The starting design was a 73-residue helical minibinder, modelled against a bacterial DUF736 domain-containing protein. It sat with its third and fourth helices, and the loop between them, across a surface made mostly of the target's strands and loops.

Target sequence: MALTLGTFTKLVDGSFTGVLKTLNSTANLAIVPVDKASENAPDHRVYAGNGQRYEVGAGWSQVAKSSGETYLNLKIGCPEFGTTWVRARLVKLENPGDDGTTHIALWEPRDR

Starting design: GLSIAELIRYLKRALRNRDRDTAIRLMRYALRNKGMSFSQLFDRLFPYDDDDDDDDDEAFSAFMELKFYLAQQ

Backbone model:
Amino acid sequence: MALTLGTFTKLVDGSFTGVLKTLNSTANLAIVPVDKASENAPDHRVYAGNGQRYEVGAGWSQVAKSSGETYLNLKIGCPEFGTTWVRARLVKLENPGDDGTTHIALWEPRDR
Amino acid sequence: GLSIAELIRYLKRALRNRDRDTAIRLMRYALRNKGMSFSQLFDRLFPYDDDDDDDDDEAFSAFMELKFYLAQQ
Repeated sequence: MALTLGTFTKLVDGSFTGVLKTLNSTANLAIVPVDKASENAPDHRVYAGNGQRYEVGAGWSQVAKSSGETYLNLKIGCPEFGTTWVRARLVKLENPGDDGTTHIALWEPRDR
Repeated sequence: GLSIAELIRYLKRALRNRDRDTAIRLMRYALRNKGMSFSQLFDRLFPYDDDDDDDDDEAFSAFMELKFYLAQQ
């Protein structure tokens, strides 16, 4: 079963802002598109900090074969908070949440 | 002098093995002697790879910890 780890809003500039929550920690994150440095390099960077932006992870855009929808594979690690150091999938909600949430981050178990 | 490919191999091994001193020395070498940024180093260490599962989570966590440590210098 996938666990919801966080909620995000996609902004008009293409970035995401939101909150990732584990059992022990809550982190405010921004997920920012970047130009790929190479074919398999990330196309997003993940930042933490409320005015101090430090890179805590990366994202790779993928297209779900079954739906054709774009999602992000995220790899996030922030040792200071002992929290989100695993893979997550950022997926679009069919309908925005009451609070303006447009995307959720799901814990991504290995599917192999 | 190490090539970038050798540097990445040795650094990833050091990170996986929790060899902090070796990892720090290699990260500094990458930054100072090869002119790499942390983001460039990250991209080389952790490319998207379908046949590499999550075995690199330990290396990833160690890299992020040491990056934060070195950034405080």

On the binder's third helix, Ser39 hydrogen-bonded to target Glu55, Phe42 rested against target Pro42, Ala58 and Trp60, and Asp43 formed a salt bridge with target Arg45. In the binder's loop, Pro47 and Tyr48 met target Asn40. Along the fourth helix, Phe60 lay over target Lys75, Ile76 and Gly77, Met64 and Phe68 leaned on target Val56, and Lys67 hydrogen-bonded to the backbone of target Glu55. All structures were computed, and each replacement's effect was inferred from the predicted interface, not measured.

The first trial, S61W, outperformed the starting design in silico and became the incumbent. On the fourth helix, serine had only grazed target Pro79 and Trp85, whereas tryptophan lay against target Gly77, Thr83, Thr84 and Trp85. The broad indole probably covered surface that serine was too small to reach. Elsewhere, binder Asp52 gained a salt bridge to target Lys75, and binder Glu65 lost its contact with target Pro79.

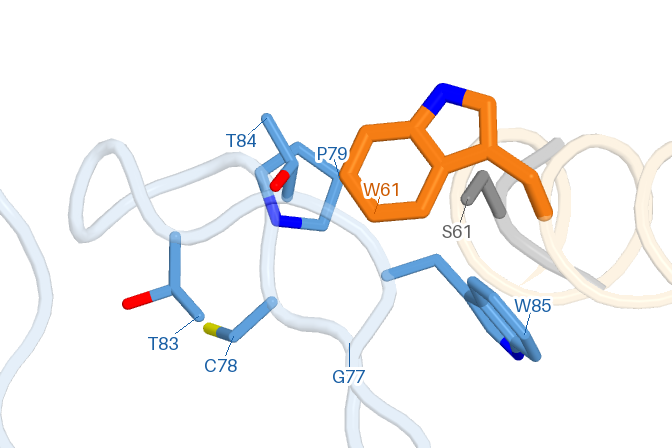
S61W is shown near target Gly77, Thr83, Thr84 and Trp85, with the old side chain gray, the new one orange and target residues blue. Each close-up shows one of several predicted models, with close polar atoms joined by dashes; the text goes by what most predictions agree on, which may be fewer bonds.

With D21E, predicted affinity stayed about level, and the incumbent was retained. This position on the second helix made no lasting contact with the target as either aspartate or glutamate, so a longer side chain of the same charge presumably had little to alter.

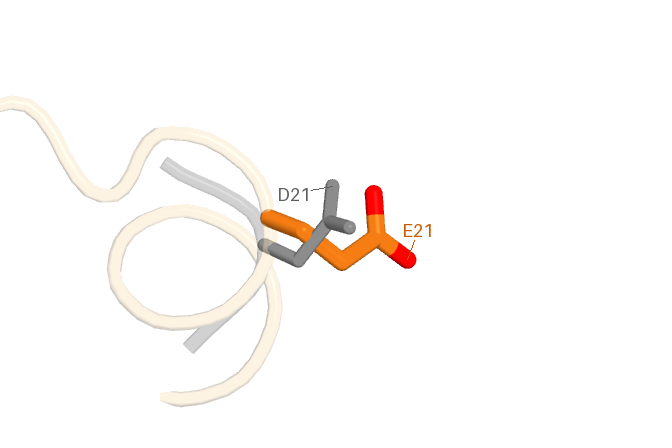
D21E is shown, with no target residue near enough to draw.

M64W ranked far lower than the incumbent. Methionine, on the fourth helix, had rested against target Val56, and the tryptophan variant could not be placed reliably on the target. A rigid double ring may have been too bulky for a space that accepted a flexible chain.

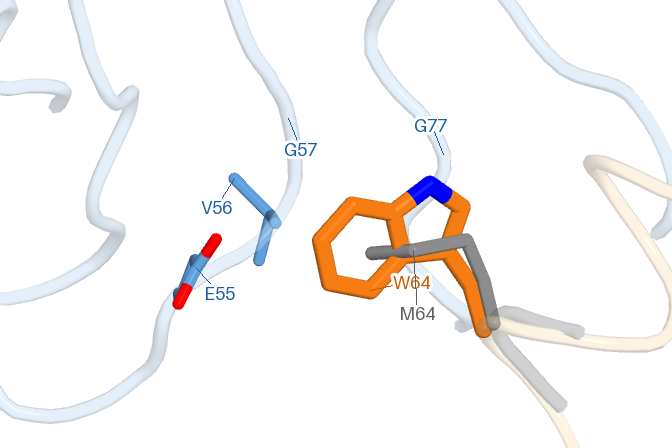
M64W is shown with target Glu55, Val56, Gly57 and Gly77.

The pair D43Y and Y48K underperformed severely in silico. Binder Asp43 had touched target Ala41 and Pro42 while pairing with Arg45. Binder Tyr48 had shared a backbone hydrogen bond with target Asn40 and lain against Trp60 and Gln62. The variant, which had no dependable binding mode, gave up both an acid and the loop's aromatic ring, and either loss could have been responsible.

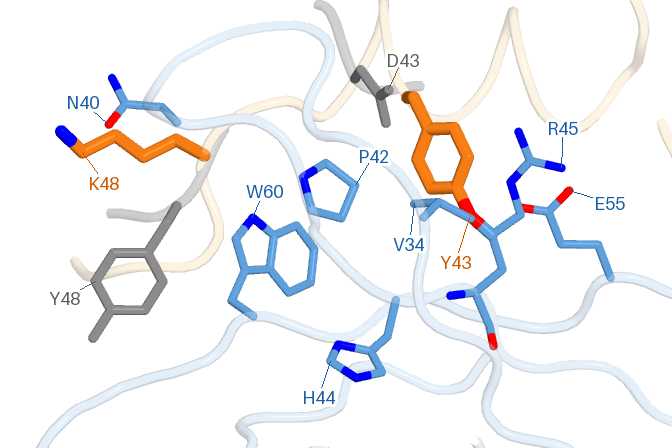
D43Y and Y48K appear with target Asn40, Pro42, Arg45 and Trp60.

Predicted affinity fell steeply when Y48Q was combined with F68N. In the incumbent, binder Phe68 covered target Tyr54, Cys78 and Pro79, while Tyr48 occupied the patch around target Trp60. Small polar amides probably could not replace these aromatic surfaces, but the complex became uncertain and their separate effects were unresolved.

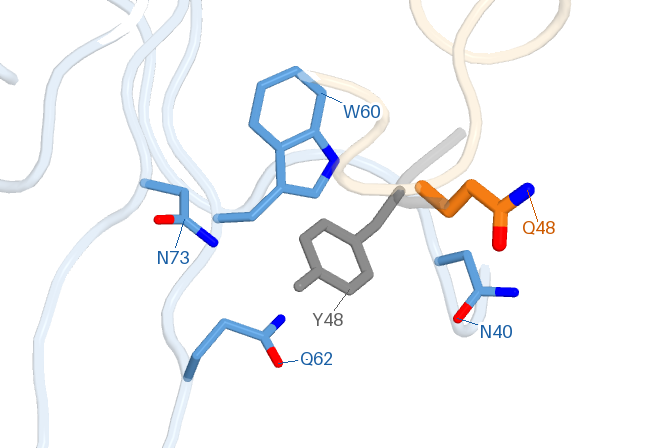
Y48Q is laid onto the earlier design's pose, beside target Asn40, Trp60, Gln62 and Asn73.

M64F ranked far below the incumbent. Phenylalanine kept the hydrophobic character that methionine had presented to target Val56, yet no convincing complex emerged. Together with the tryptophan result, this suggested that the site was poorly shaped for an aromatic ring.

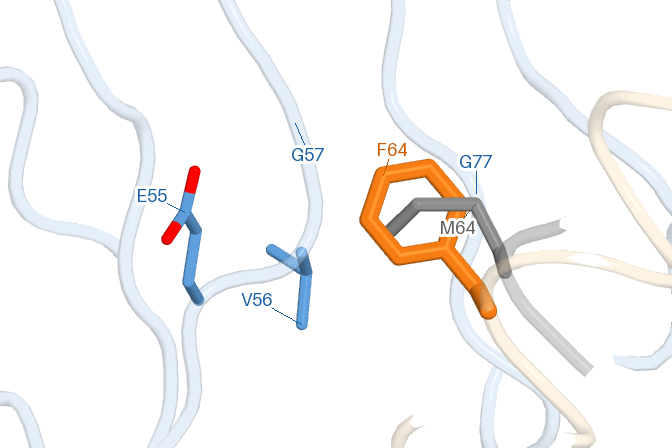
M64F appears beside target Glu55, Val56, Gly57 and Gly77.

With M64Q, predicted affinity rose, and the replacement was carried forward. Where methionine had simply touched target Val56, glutamine hydrogen-bonded to the backbone of target Val56 and Gly77. Glutamine is about as slender as methionine but ends in an amide that can donate and accept hydrogen bonds. The site apparently rewarded a narrow side chain able to satisfy the strands' polar backbone groups.

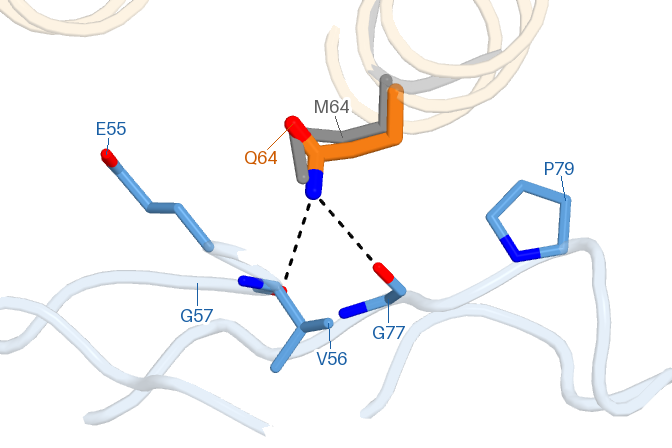
M64Q is shown among target Glu55, Val56, Gly57, Gly77 and Pro79.

D43A underperformed the new incumbent by a wide margin in silico. Alanine removed the carboxylate that had linked the third helix to target Arg45, and the binder's placement became unreliable. Because so small a residue was unlikely to clash, the lost salt bridge was the most plausible cause.

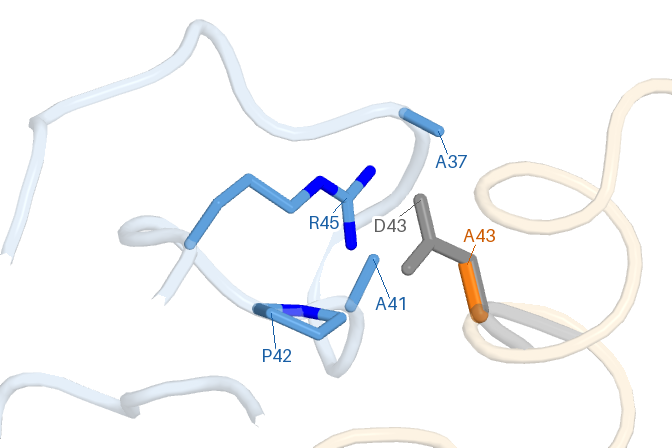
D43A is laid onto the earlier design's pose, near target Ala37, Ala41, Pro42 and Arg45.

The trial of D57L ranked far lower. Asp57, on the fourth helix, had touched target Trp85 and paired with target Arg110. Leucine instead settled against target Gly77, Thr83, Thr84 and Trp85, and the binder shifted. Its loop gained backbone hydrogen bonds to target Lys75 and Arg87, but Ser39 lost its bond to target Glu55, and Tyr48 its backbone bond to target Asn40. The new contacts apparently did not repay the loss of the original arrangement.

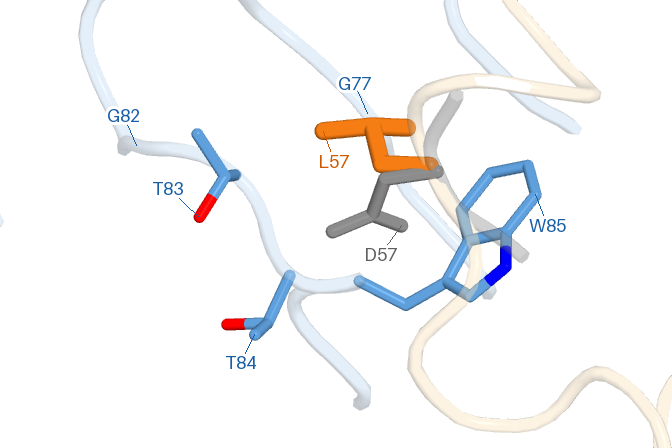
D57L is shown with the old binder laid onto the new pose, near target Gly77, Thr83, Thr84 and Trp85.

F60I brought a large fall in predicted affinity. The phenyl ring had spread from the fourth helix across target Lys75, Ile76, Gly77 and Trp85, whereas the variant found no well-defined position. Isoleucine, shorter and branched near the backbone, probably could not reproduce that flat contact.

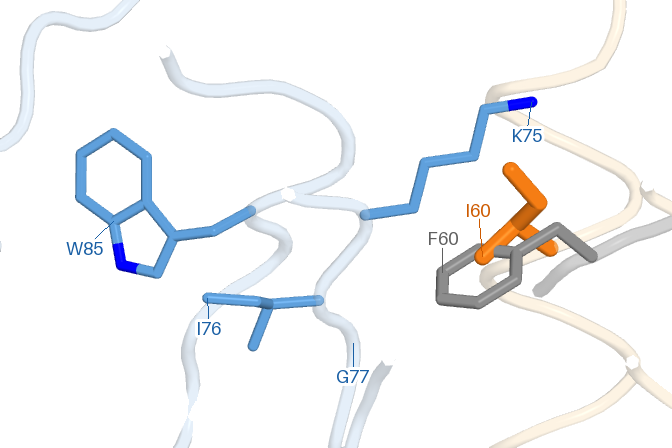
F60I appears with target Lys75, Ile76, Gly77 and Trp85.

Made together, P47V and K67E ranked far lower than the incumbent. Binder Pro47 had touched target Asn40, and binder Lys67 had bonded to the backbone of target Glu55. Valine may have loosened the loop, while glutamate would have put an acid near another acid. With no trustworthy complex, neither explanation could be singled out.

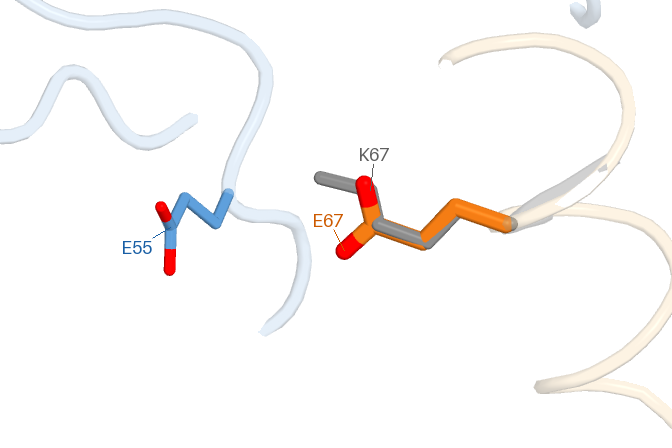
K67E is laid onto the earlier design's pose, beside target Glu55.

D54E outperformed the incumbent in silico and was kept. At the start of the fourth helix, aspartate had formed a salt bridge with target Arg110, which glutamate only brushed. Meanwhile, binder Asp53 gained a backbone hydrogen bond to that arginine. A local adjustment may have helped, although this exchange did not clearly explain the gain.

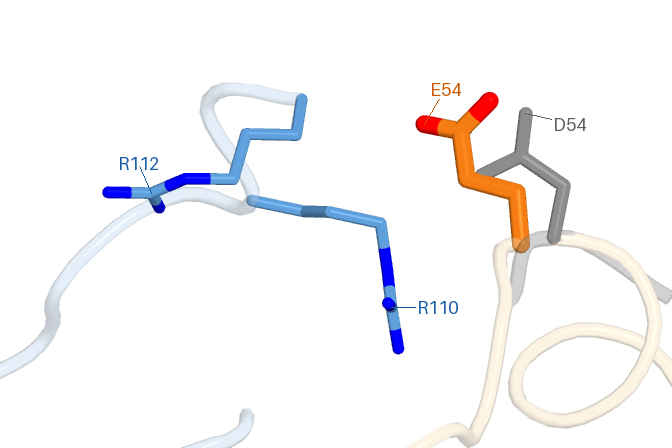
D54E is shown with target Arg110 and Arg112.

Combining D43S with D52A sent predicted affinity sharply down. The replacements removed the acids that had paired with target Arg45 and Lys75, from the third helix and the loop respectively, and left the binding mode uncertain. The result agreed with the earlier sensitivity of binder Asp43, but did not isolate either change.

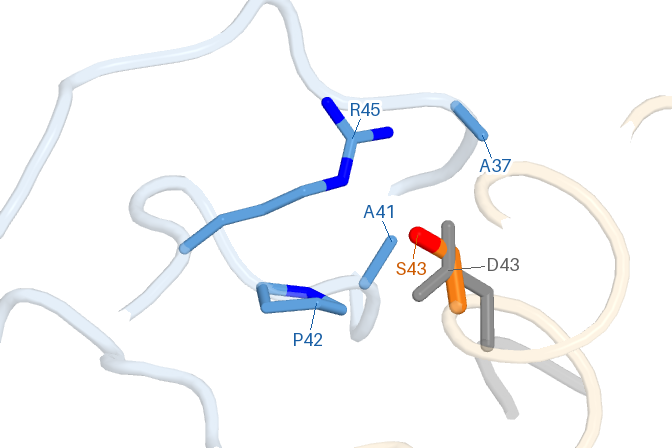
D43S appears near target Ala37, Ala41, Pro42 and Arg45.

D43W underperformed heavily in silico. Tryptophan offered more surface to target Ala41 and Pro42 but no charge for Arg45, and the binder could not be positioned with confidence. Small and large substitutes had now fared alike, which pointed to a need for aspartate's charge.

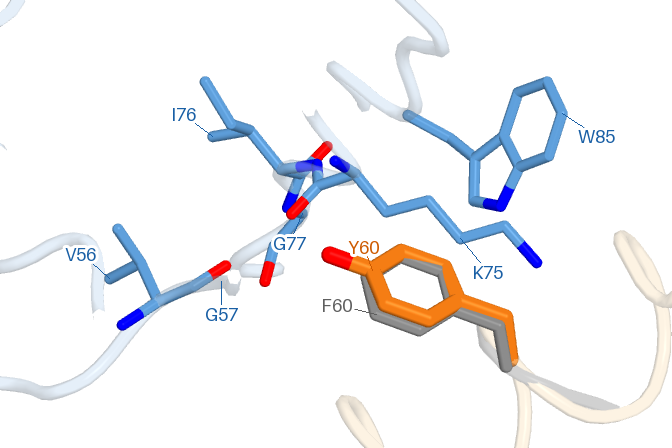
F60Y is laid onto the earlier design's pose, near target Val56, Lys75, Ile76, Gly77 and Trp85.



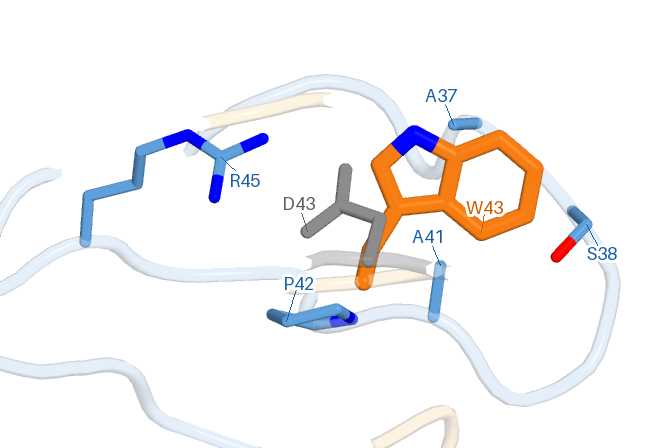
D43W is laid onto the earlier design's pose, near target Ala41, Pro42 and Arg45.

F60Y, tried on the same incumbent just before D43W, ranked far lower. Tyrosine kept the ring that had covered target Lys75, Ile76, Gly77 and Trp85, yet gave no reliable complex. Its hydroxyl may have lacked room or a hydrogen-bonding partner, so the site seemed to favor a flat, wholly nonpolar side chain.

The loop replacements D51N and D52P together ranked higher and were both carried forward. Binder position 51 had no lasting target contact before or after. At position 52, proline gave up the salt bridge to target Lys75 but kept the backbone hydrogen bond to target Arg110. A stiffer loop or less repulsion within this very acidic stretch might have helped, and neither replacement could be credited alone.

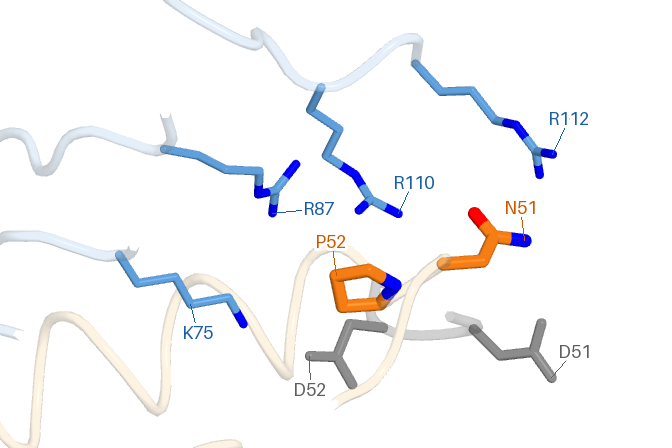
D51N and D52P are shown with target Lys75, Arg87, Arg110 and Arg112.

With D53E, predicted affinity fell far below the incumbent's. Both aspartate and glutamate at this loop position made only glancing contact with target Arg110, so the contacts did not account for the loss.

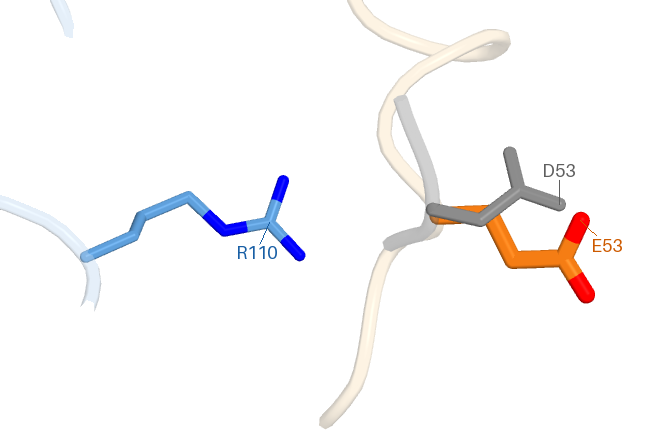
D53E appears beside target Arg110.

E65Q outperformed the incumbent in silico and was adopted. On the fourth helix, glutamate had no persistent target contact, and glutamine just reached target Pro79. Elsewhere, binder Asp43 gained a contact with target Ala37, and binder Asp57 a salt bridge to target Lys75. The benefit may therefore have been indirect, through a small resettling of the interface.

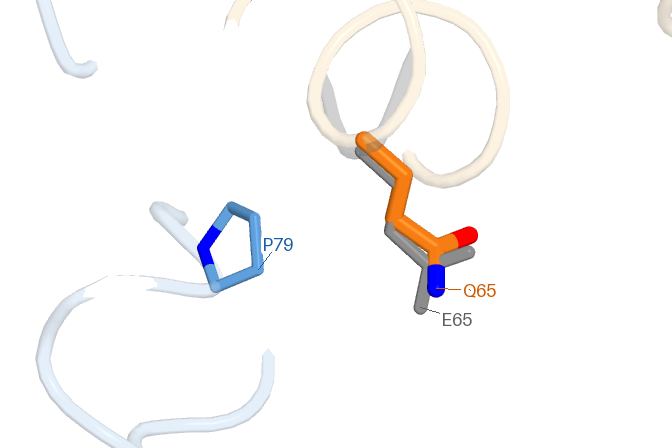
E65Q is shown next to target Pro79.

The best design overall carried D51N, D52P, D54E, S61W, M64Q and E65Q. It ranked far higher than the starting design, and its interface was predicted with confidence.

Final design: GLSIAELIRYLKRALRNRDRDTAIRLMRYALRNKGMSFSQLFDRLFPYDDNPDEDDDEAFWAFQQLKFYLAQQ

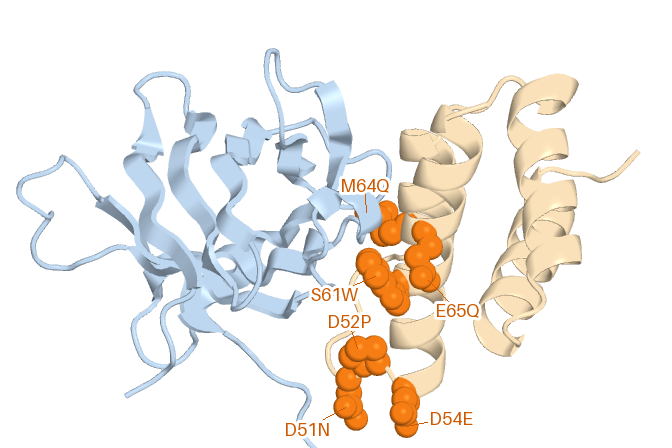
The whole final complex is shown with the target pale blue, the binder pale orange and the side chains that differ from the start as orange spheres.

The predictions favored a binder whose fourth helix combined aromatic packing with hydrogen bonds to the target's backbone. They preferred phenylalanine at binder position 60 over target Lys75 and Ile76, tryptophan at 61 against target Thr84 and Trp85, and a slender glutamine at 64 bonded to target Val56 and Gly77. They also favored aspartate at binder position 43, facing target Arg45, and at 57, facing target Lys75, Arg87 and Arg110. Binder Ser39, Phe42, Pro47, Tyr48, Lys67 and Phe68 completed the interface, although none was tested alone, and Pro52 held target Arg110 through a backbone hydrogen bond.

The changes to avoid, by these predictions, were an aromatic ring at binder position 64, isoleucine or tyrosine at 60, loss of the acid at 43 or 57, and lengthening of Asp53. Added hydrophobic bulk was favored at position 61, where the original side chain had scarcely reached the target, and disfavored where it displaced a salt bridge or a slim side chain already in contact.